Design review of a minibinder against a bacterial SRPBCC domain-containing protein

The target is a bacterial SRPBCC domain-containing protein, possibly one domain of a longer chain. Its site combines a hydrophobic patch of loop and helix residues with a more polar stretch of strand.

Target sequence: MALSLLGRKNVHAELMIPAPAEAIWSVLTDAEGYQDWNPVFTSVTGEYRPGAKMAYLMRDKSGNETDVTASVAKLDEARELNQFGGIRGILTFDHHWLLEPVEGGIRVTQHEEYRGIGVWFWDPSWFKTAYERANEALRDRVLGNVEEETAP

Starting minibinder, 93 residues: DDDDEDDISQILRIFRRIFAPNPEEIEEAFQYLAKNPQAMMQFMNNLQRFKRLLERYAASGGSDAEDVEIAKAFIAMIDRLLARLRKLLAEAQ

Computed backbone of the complex, before any changes:
């Protein structure tokens, strides 16, 4: 038995990007570039390294921004970026960018688990929508980069 | 716990923007807790820990006056939840 099983929610968003995993990864790990494409995380400070603390500005639909920090829990080149933050027992977020080869390209997934007593007072459904928008923006950024590199 | 205090400010600001308690979900959780004393104790311990973090944050002056008022509002809510949980625990035995 465990209280942690009572306080769990998650969101999941995925799409396919017809581009090499390395092209997607370079955008995901370019902290300074986030402000150019990501409509949800409009500023990123730090360097993506295992154990690093990254600082984000997160913008909601109303244009309000909130500071969010997360530690890089896993950095598996061109496969997975896992970040963890918050306060255990109260409210934590465990976010994954997953890159999986599929026919025609890469399935890009954002999956985030929320845990803690705070889950009972919080509806994370806005984050599903936000991550879907971020996935679409990522696709457009990646495809734009690929077109520039291969243009005649 | 310096990292916890920095994280509490961030959590308070996130909660303020997207705070959306679901009364049915909360009631279901309380009914489960009333039947599961170990889970009840753990949940109450986490509420008390959250309250202590918020109290330290508010006493420190926080980041600004608005964050302190948000912390005080959450402290009041936690006190109400603890009182209700204590009553449920007493009614169970």
């Amino acid at each position: 038995m465990a209280l942690s099983l009572l306080g769990r929610k998650n969101v999941h968003a995925e799409l396919m990007i017809p581009a090499p995993a390395e092209a997607i990864w370079s955008v995901l790990t370019d902290a300074e570039g986030y402000q150019d494409w990501n409509p949800v995380f409009t500023s990123v400070t730090g360097e993506y390294r295992p154990g690093a603390k990254m600082a984000y500005l997160m913008r909601d639909k109303s244009g309000n921004e909130t500071d969010v920090t997360a530690s890089v829990a896993k950095l598996d080149e061109a496969r997975e970026l896992n970040q963890f933050g918050g306060i255990r027992g109260i409210l934590t977020f465990d976010h994954h960018w997953l890159l999986e080869p599929v026919e025609g390209g890469i399935r890009v997934t954002q999956h985030e688990e929320y845990r803690g007593i705070g889950v009972w007072f919080w509806d994370p459904s806005w984050f599903k929508t936000a991550y879907e928008r971020a996935n679409e923006a990522l696709r457009d950024r990646v495809l734009g980069n690929v077109e520039e590199e291969t243009a005649p | 716990d310096d990292d916890d205090e920095d994280d509490i400010s961030q959590i308070l600001r996130i909660f303020r923007r997207i705070f959306a308690p679901n009364p049915e979900e909360i009631e279901e959780a309380f009914q489960y807790l009333a039947k599961n004393p170990q889970a009840m104790m753990q949940f109450m311990n986490n509420l008390q820990r959250f309250k202590r973090l918020l109290e330290r944050y508010a006493a420190s002056g926080g980041s600004d006056a608005e964050d302190v008022e948000i912390a005080k509002a959450f402290i009041a809510m936690i006190d109400r939840l603890l009182a209700r949980l204590r009553k449920l625990l007493a009614e169970a035995q």

The binder's first helix lies along target Thr66, Val68, Thr69 and Ile87. The following loop and second helix meet target Trp120, Phe121 and Trp122, while the third helix covers target Arg88 to Ile90 and Ile117. All structures and binding outcomes described here are computed predictions, not measurements.

The first design swaps aspartate 4 to glutamate and glutamine 10 to glutamate, and the pair is predicted to be tolerated. In the first helix, binder Glu10 keeps glutamine's packing against target Val68 and hydrogen bonds to Thr69, plausibly because it has a similar shape and also accepts hydrogen bonds. Binder position 4 loses only a faint contact with target Ile87. The parent sequence, the best so far, changes only on an improvement, so neither swap is kept.

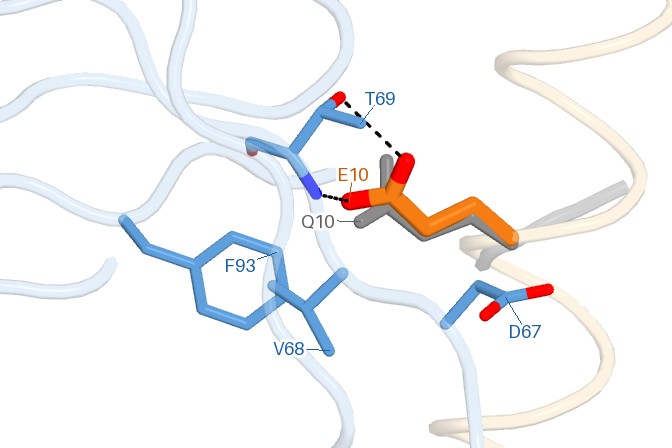
Glutamine 10 to glutamate beside target Asp67, Val68 and Thr69, with the old side chain gray, the new one orange and target residues blue. Dashes in these pictures mark polar contacts in a single prediction; the description keeps to bonds found in a majority of the models.

Swapping asparagine 22 to tyrosine and isoleucine 26 to methionine is expected to hurt. In the binder loop, Tyr22 finds no lasting partner, while position 26 in the second helix shifts from target Phe121 to Trp120. Binder Ile18 and Pro21 also lose target Phe127 and Phe121, respectively, which suggests that the loop sits less well.

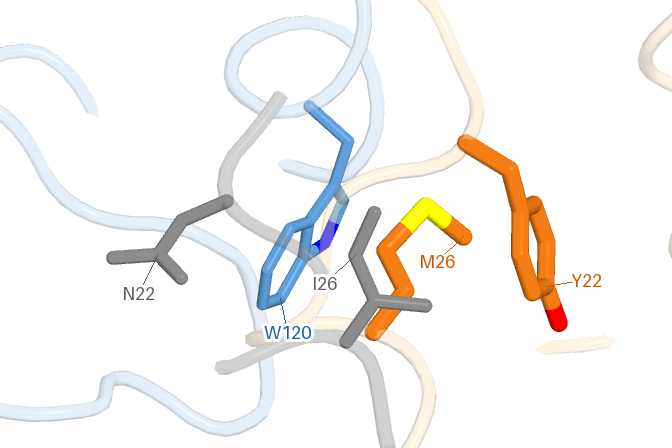
Isoleucine 26 to methionine and asparagine 22 to tyrosine near target Trp120, with the old binder laid onto the new pose.

With leucine 33 to methionine and phenylalanine 50 to tyrosine, the design is predicted to bind much more weakly, and no reliable complex emerges. In the parent, binder Leu33 only grazes target Leu3 and Leu6, whereas Phe50 in the third helix rests against target Ile90 and Ile117. A hydroxyl may be costly among these nonpolar side chains, though either swap could be responsible.

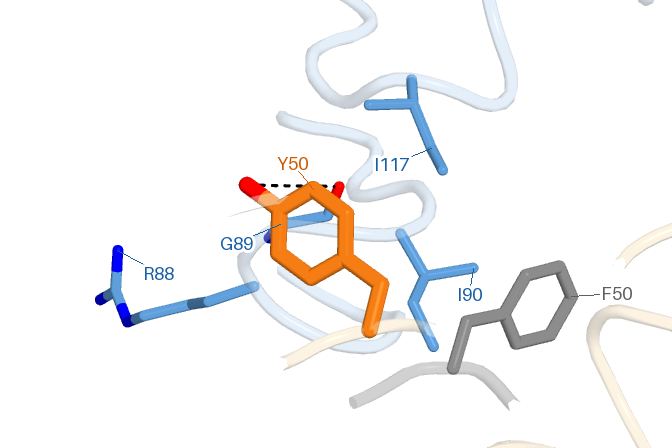
Phenylalanine 50 to tyrosine beside target Ile90 and Ile117.

Arginine 17 to histidine leaves predicted binding about the same. At the end of the first helix, histidine still touches target Asn64 but lacks arginine's hydrogen bond to target Thr66, and binder Gln10 loses its bond to the target Thr69 side chain. These polar contacts appear to add little, perhaps because water competes for them. The parent sequence stands.

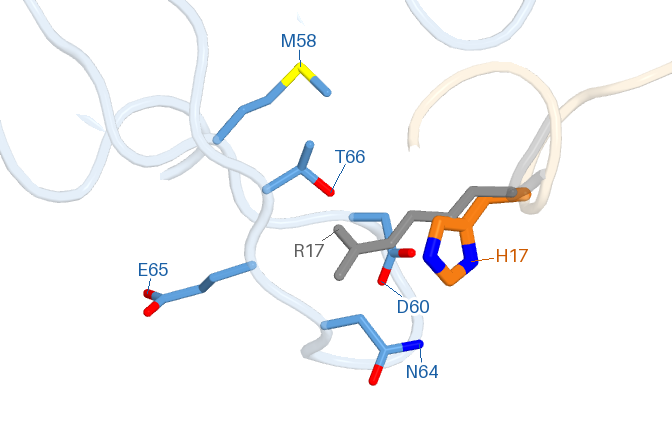
Arginine 17 to histidine near target Asp60, Asn64 and Thr66.

Asparagine 46 to aspartate with arginine 49 to tryptophan is predicted to be very damaging. In the parent's third helix, Asn46 lies against target Gly89 and Ile117, and binder Arg49 donates a hydrogen bond to the backbone of target Arg88. A bulky, rigid indole may be unable to replace that flexible donor, but the variant cannot be placed with confidence and neither swap is isolated.

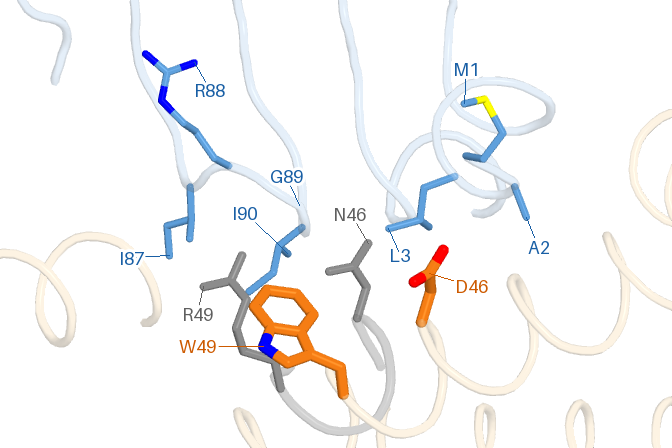
Arginine 49 to tryptophan and asparagine 46 to aspartate near target Leu3, Arg88 and Gly89.

Changing phenylalanine 19 to leucine and phenylalanine 50 to tyrosine makes the modelled interface deteriorate sharply, leaving no dependable binding mode. Binder Phe19 normally meets target Phe121 from the loop, an aromatic contact that leucine would only partly replace. Tyr50 has now appeared in two badly weakened models, which casts suspicion on its hydroxyl without proving the case.

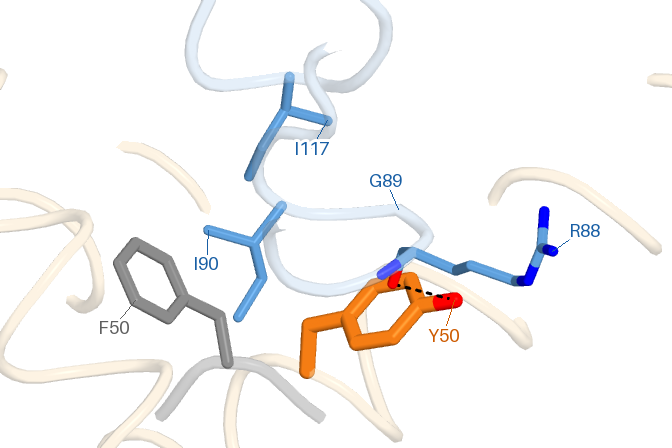
Phenylalanine 50 to tyrosine with target Arg88, Gly89, Ile90 and Ile117.

The design with arginine 17 to alanine and proline 21 to valine is predicted to bind worse. Binder Ala17 touches target Asp60 in place of Asn64 and Thr66. Binder Val21 hardly reaches target Phe121, and binder Ile26 leaves that ring for target Trp120. Losing proline's rigidity may unsettle the loop, despite a new backbone hydrogen bond between binder Ala20 and target Trp122.

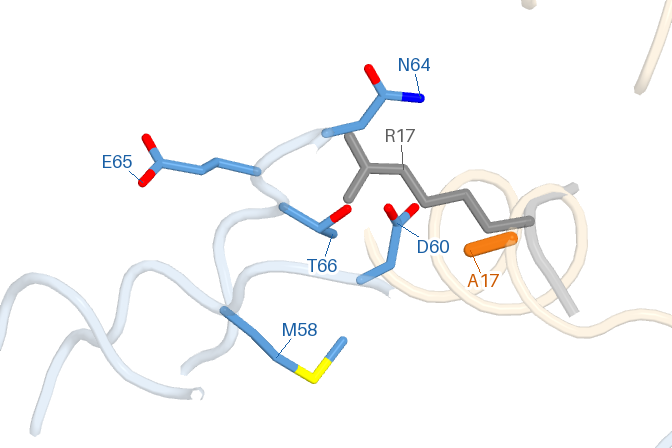
Arginine 17 to alanine near target Asp60, Asn64 and Thr66.

Isoleucine 11 to leucine together with proline 21 to tryptophan is expected to hurt. Binder Leu11 stays on target Ile87 while trading Gly86 for Leu91. Binder Trp21, for all its size, makes no steady contact, although binder Leu47 now reaches target Phe121. As in the previous design, the loss of proline's fit against that ring is a plausible cause.

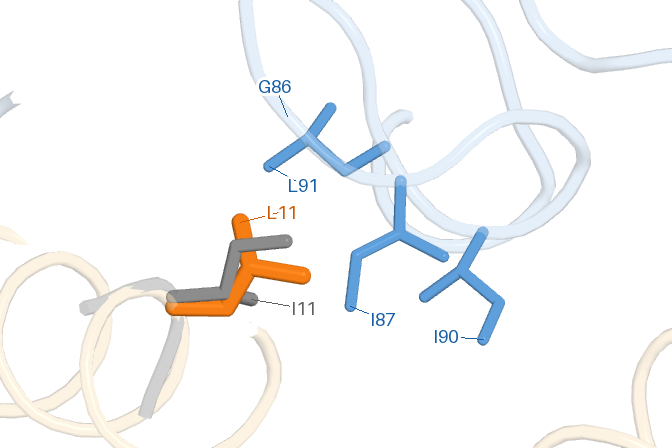
Isoleucine 11 to leucine among target Gly86, Ile87, Ile90 and Leu91.

On its own, leucine 53 to alanine is predicted to be severely damaging, with no trustworthy pose remaining. Binder Leu53 only brushes target Ile87 and Ile90, so its contacts do not explain a loss this large. It may instead support the packing that holds the third helix in position.

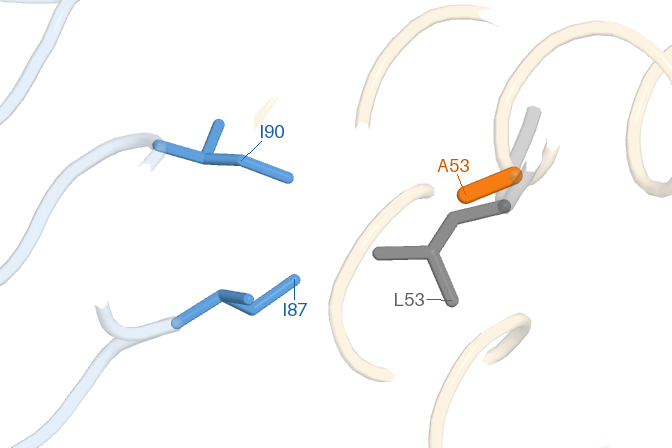
Leucine 53 to alanine beside target Ile87 and Ile90.

Swapping isoleucine 26 to glutamate and leucine 53 to isoleucine gives a design predicted to bind far worse, and its placement is uncertain. Binder Glu26 would bring a charge to where isoleucine meets target Phe121. The beta-branched Ile53 may also suit the binder's helix less well than leucine. Either or both could account for the result.

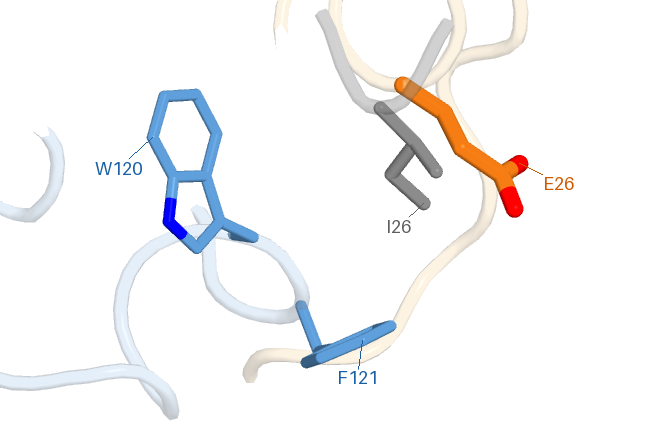
Isoleucine 26 to glutamate near target Trp120 and Phe121, with the variant laid onto the earlier design's pose.

With isoleucine 18 to serine, the modelled interface improves. This binder loop position gives up packing against target Trp122 and Phe127 for a hydrogen bond to Trp122 and a backbone-to-backbone bond with target Asp123. Binder Asn22 also gains a backbone bond with target Trp120, and binder Arg13 reaches target Thr66. The smaller side chain probably lets the two main chains approach and pair. This design becomes the parent sequence.

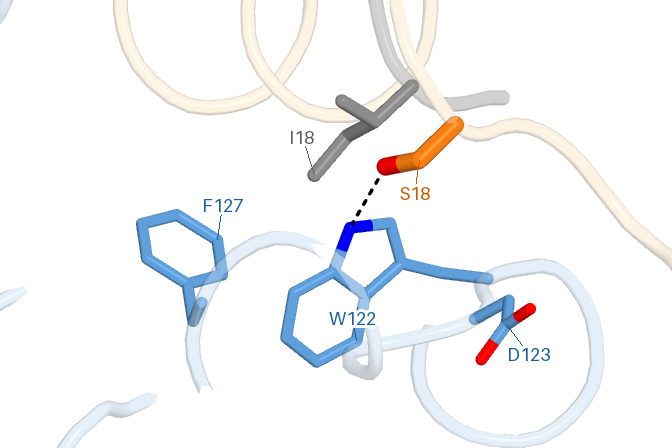
Isoleucine 18 to serine beside target Trp122, Asp123 and Phe127.

Alanine 20 to leucine with leucine 33 to isoleucine is predicted to be damaging. Binder Leu20 keeps the backbone bond with target Phe121 and adds contact with Asp123, while binder Ile33 skims target Trp120. The contacts offer no clear explanation, although a leucine shielding the charged aspartate from water could carry a cost.

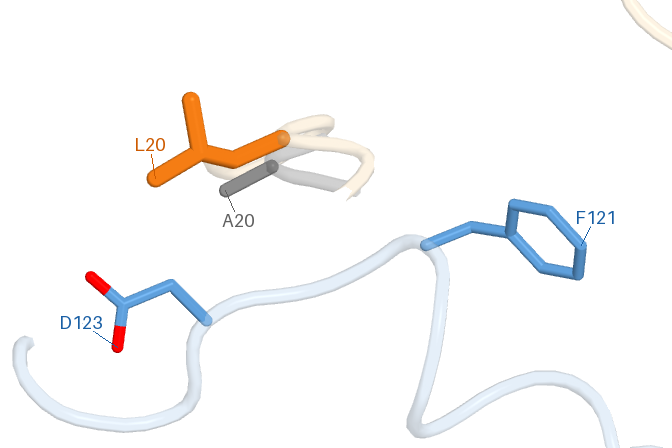
Alanine 20 to leucine beside target Phe121 and Asp123.

The design with aspartate 7 to isoleucine and arginine 17 to alanine is predicted to bind more tightly. Binder Ile7 offers target Ile87 a nonpolar partner in place of a carboxylate and also reaches Gly86. Binder Ala17 stays against target Asp60, giving up the salt bridge that arginine makes in the current parent. The hydrophobic match is an appealing explanation, but the credit cannot be divided. Both swaps join Ser18 in the parent sequence.

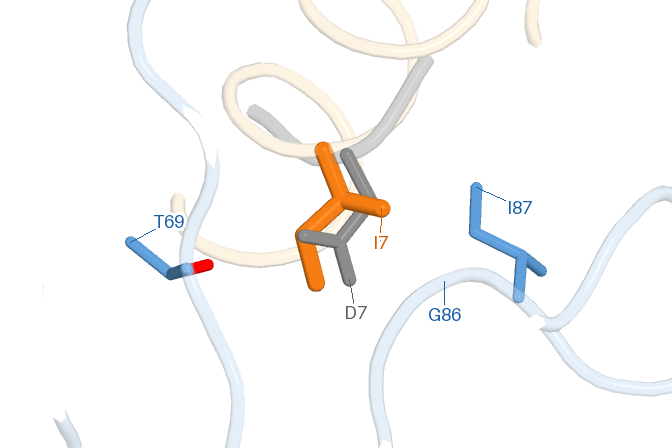
Aspartate 7 to isoleucine near target Thr69, Gly86 and Ile87.

Aspartate 4 to valine is expected to hurt. Both side chains make only glancing contact with target Ile87, so the interface does not explain the loss. An acidic residue may simply suit the start of the binder's helix better, since it can stabilize the helix dipole.

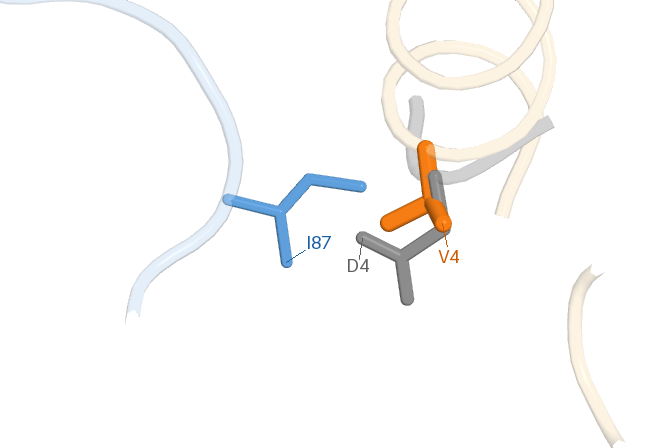
Aspartate 4 to valine near target Ile87.

Swapping phenylalanine 30 to tryptophan and tyrosine 32 to phenylalanine is predicted to be tolerated. In the second helix, position 30 loses a marginal contact with target Trp120, and the ring at position 32 moves from target Leu5 to Leu6. The tyrosine hydroxyl seems dispensable beside these leucines, but neither swap is carried forward.

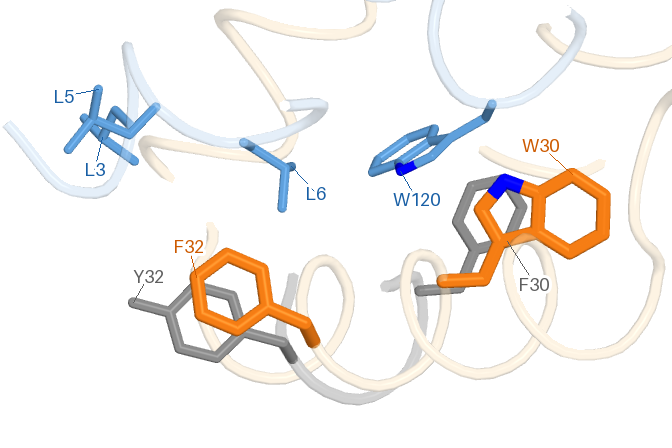
Tyrosine 32 to phenylalanine and phenylalanine 30 to tryptophan near target Leu5, Leu6 and Trp120.

Phenylalanine 43 to valine with asparagine 46 to aspartate is predicted to be advantageous. Binder Val43 keeps target Trp120 and exchanges Leu6 and Ile117 for Leu3, while binder Asp46 retains target Gly89 and Ile117. Phe74 in the binder's fourth helix now meets target Phe121, so the pair may let the bundle settle differently. Aspartate is evidently acceptable in this setting, making Trp49 the likelier cause of the earlier loss. Both swaps enter the parent sequence.

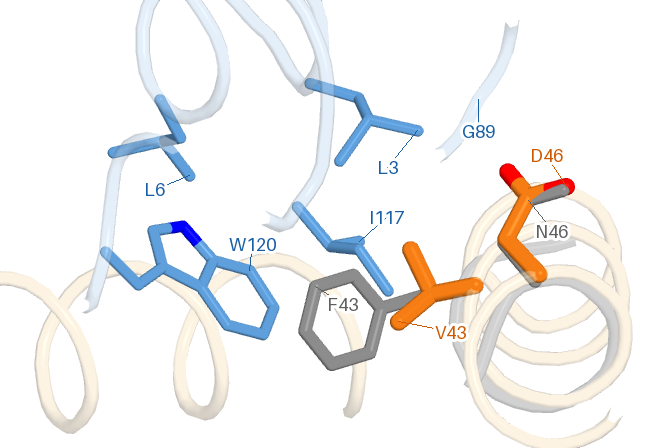
Phenylalanine 43 to valine and asparagine 46 to aspartate among target Leu3, Leu6, Gly89, Ile117 and Trp120.

Aspartate 4 to glutamate with alanine 39 to glutamate leaves predicted binding essentially unchanged. Binder Glu4 preserves both the charge and the current parent's contact with target Ile87, and position 39 in the third helix has no stable target partner before or after. The parent sequence is retained.

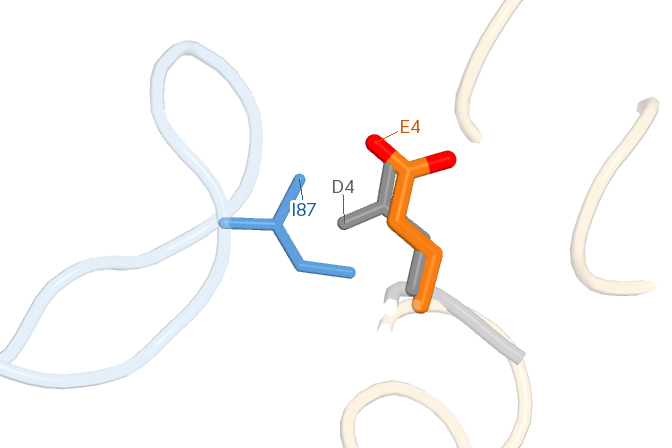
Aspartate 4 to glutamate near target Ile87.

The best design overall carries aspartate 7 to isoleucine, arginine 17 to alanine, isoleucine 18 to serine, phenylalanine 43 to valine and asparagine 46 to aspartate. It is predicted to bind far better than the starting design, with a confidently modelled interface.

Final sequence: DDDDEDIISQILRIFRASFAPNPEEIEEAFQYLAKNPQAMMQVMNDLQRFKRLLERYAASGGSDAEDVEIAKAFIAMIDRLLARLRKLLAEAQ

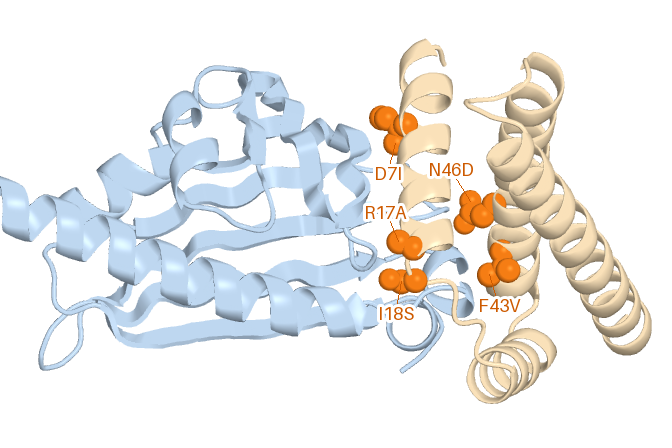
The whole final complex, with the target pale blue, the binder pale orange and side chains that differ from the start as orange spheres.

The predictions favor a binder that covers the target's hydrophobic patch and pairs with the backbone beside it. Binder Ile7, Ile8 and Ile11 give target Ile87 aliphatic partners, Phe15 meets target Leu91 and Trp122, and Leu47 and Phe50 cover target Ile117. Binder Phe19, Pro21, Ile26, Val43 and Phe74 supply nonpolar surface around target Trp120 and Phe121. A small polar residue at binder position 18 is the one gain traced to a single swap, and binder Ser18, Ala20 and Asn22 form backbone bonds with target Asp123, Phe121 and Trp120, respectively.

At the polar margins, the best model keeps binder Gln10 on target Thr69, Glu25 on target Lys9 and Arg49 on the target Arg88 backbone. Glutamate also appears acceptable at binder position 10, position 17 needs no positive charge, and position 4 is best left acidic. The predictions argue most directly against shrinking binder Leu53, despite its slight target contact. With less certainty, because the evidence comes from paired swaps, they also disfavor tyrosine at binder position 50, tryptophan at 49, and replacing Pro21 or Ile26.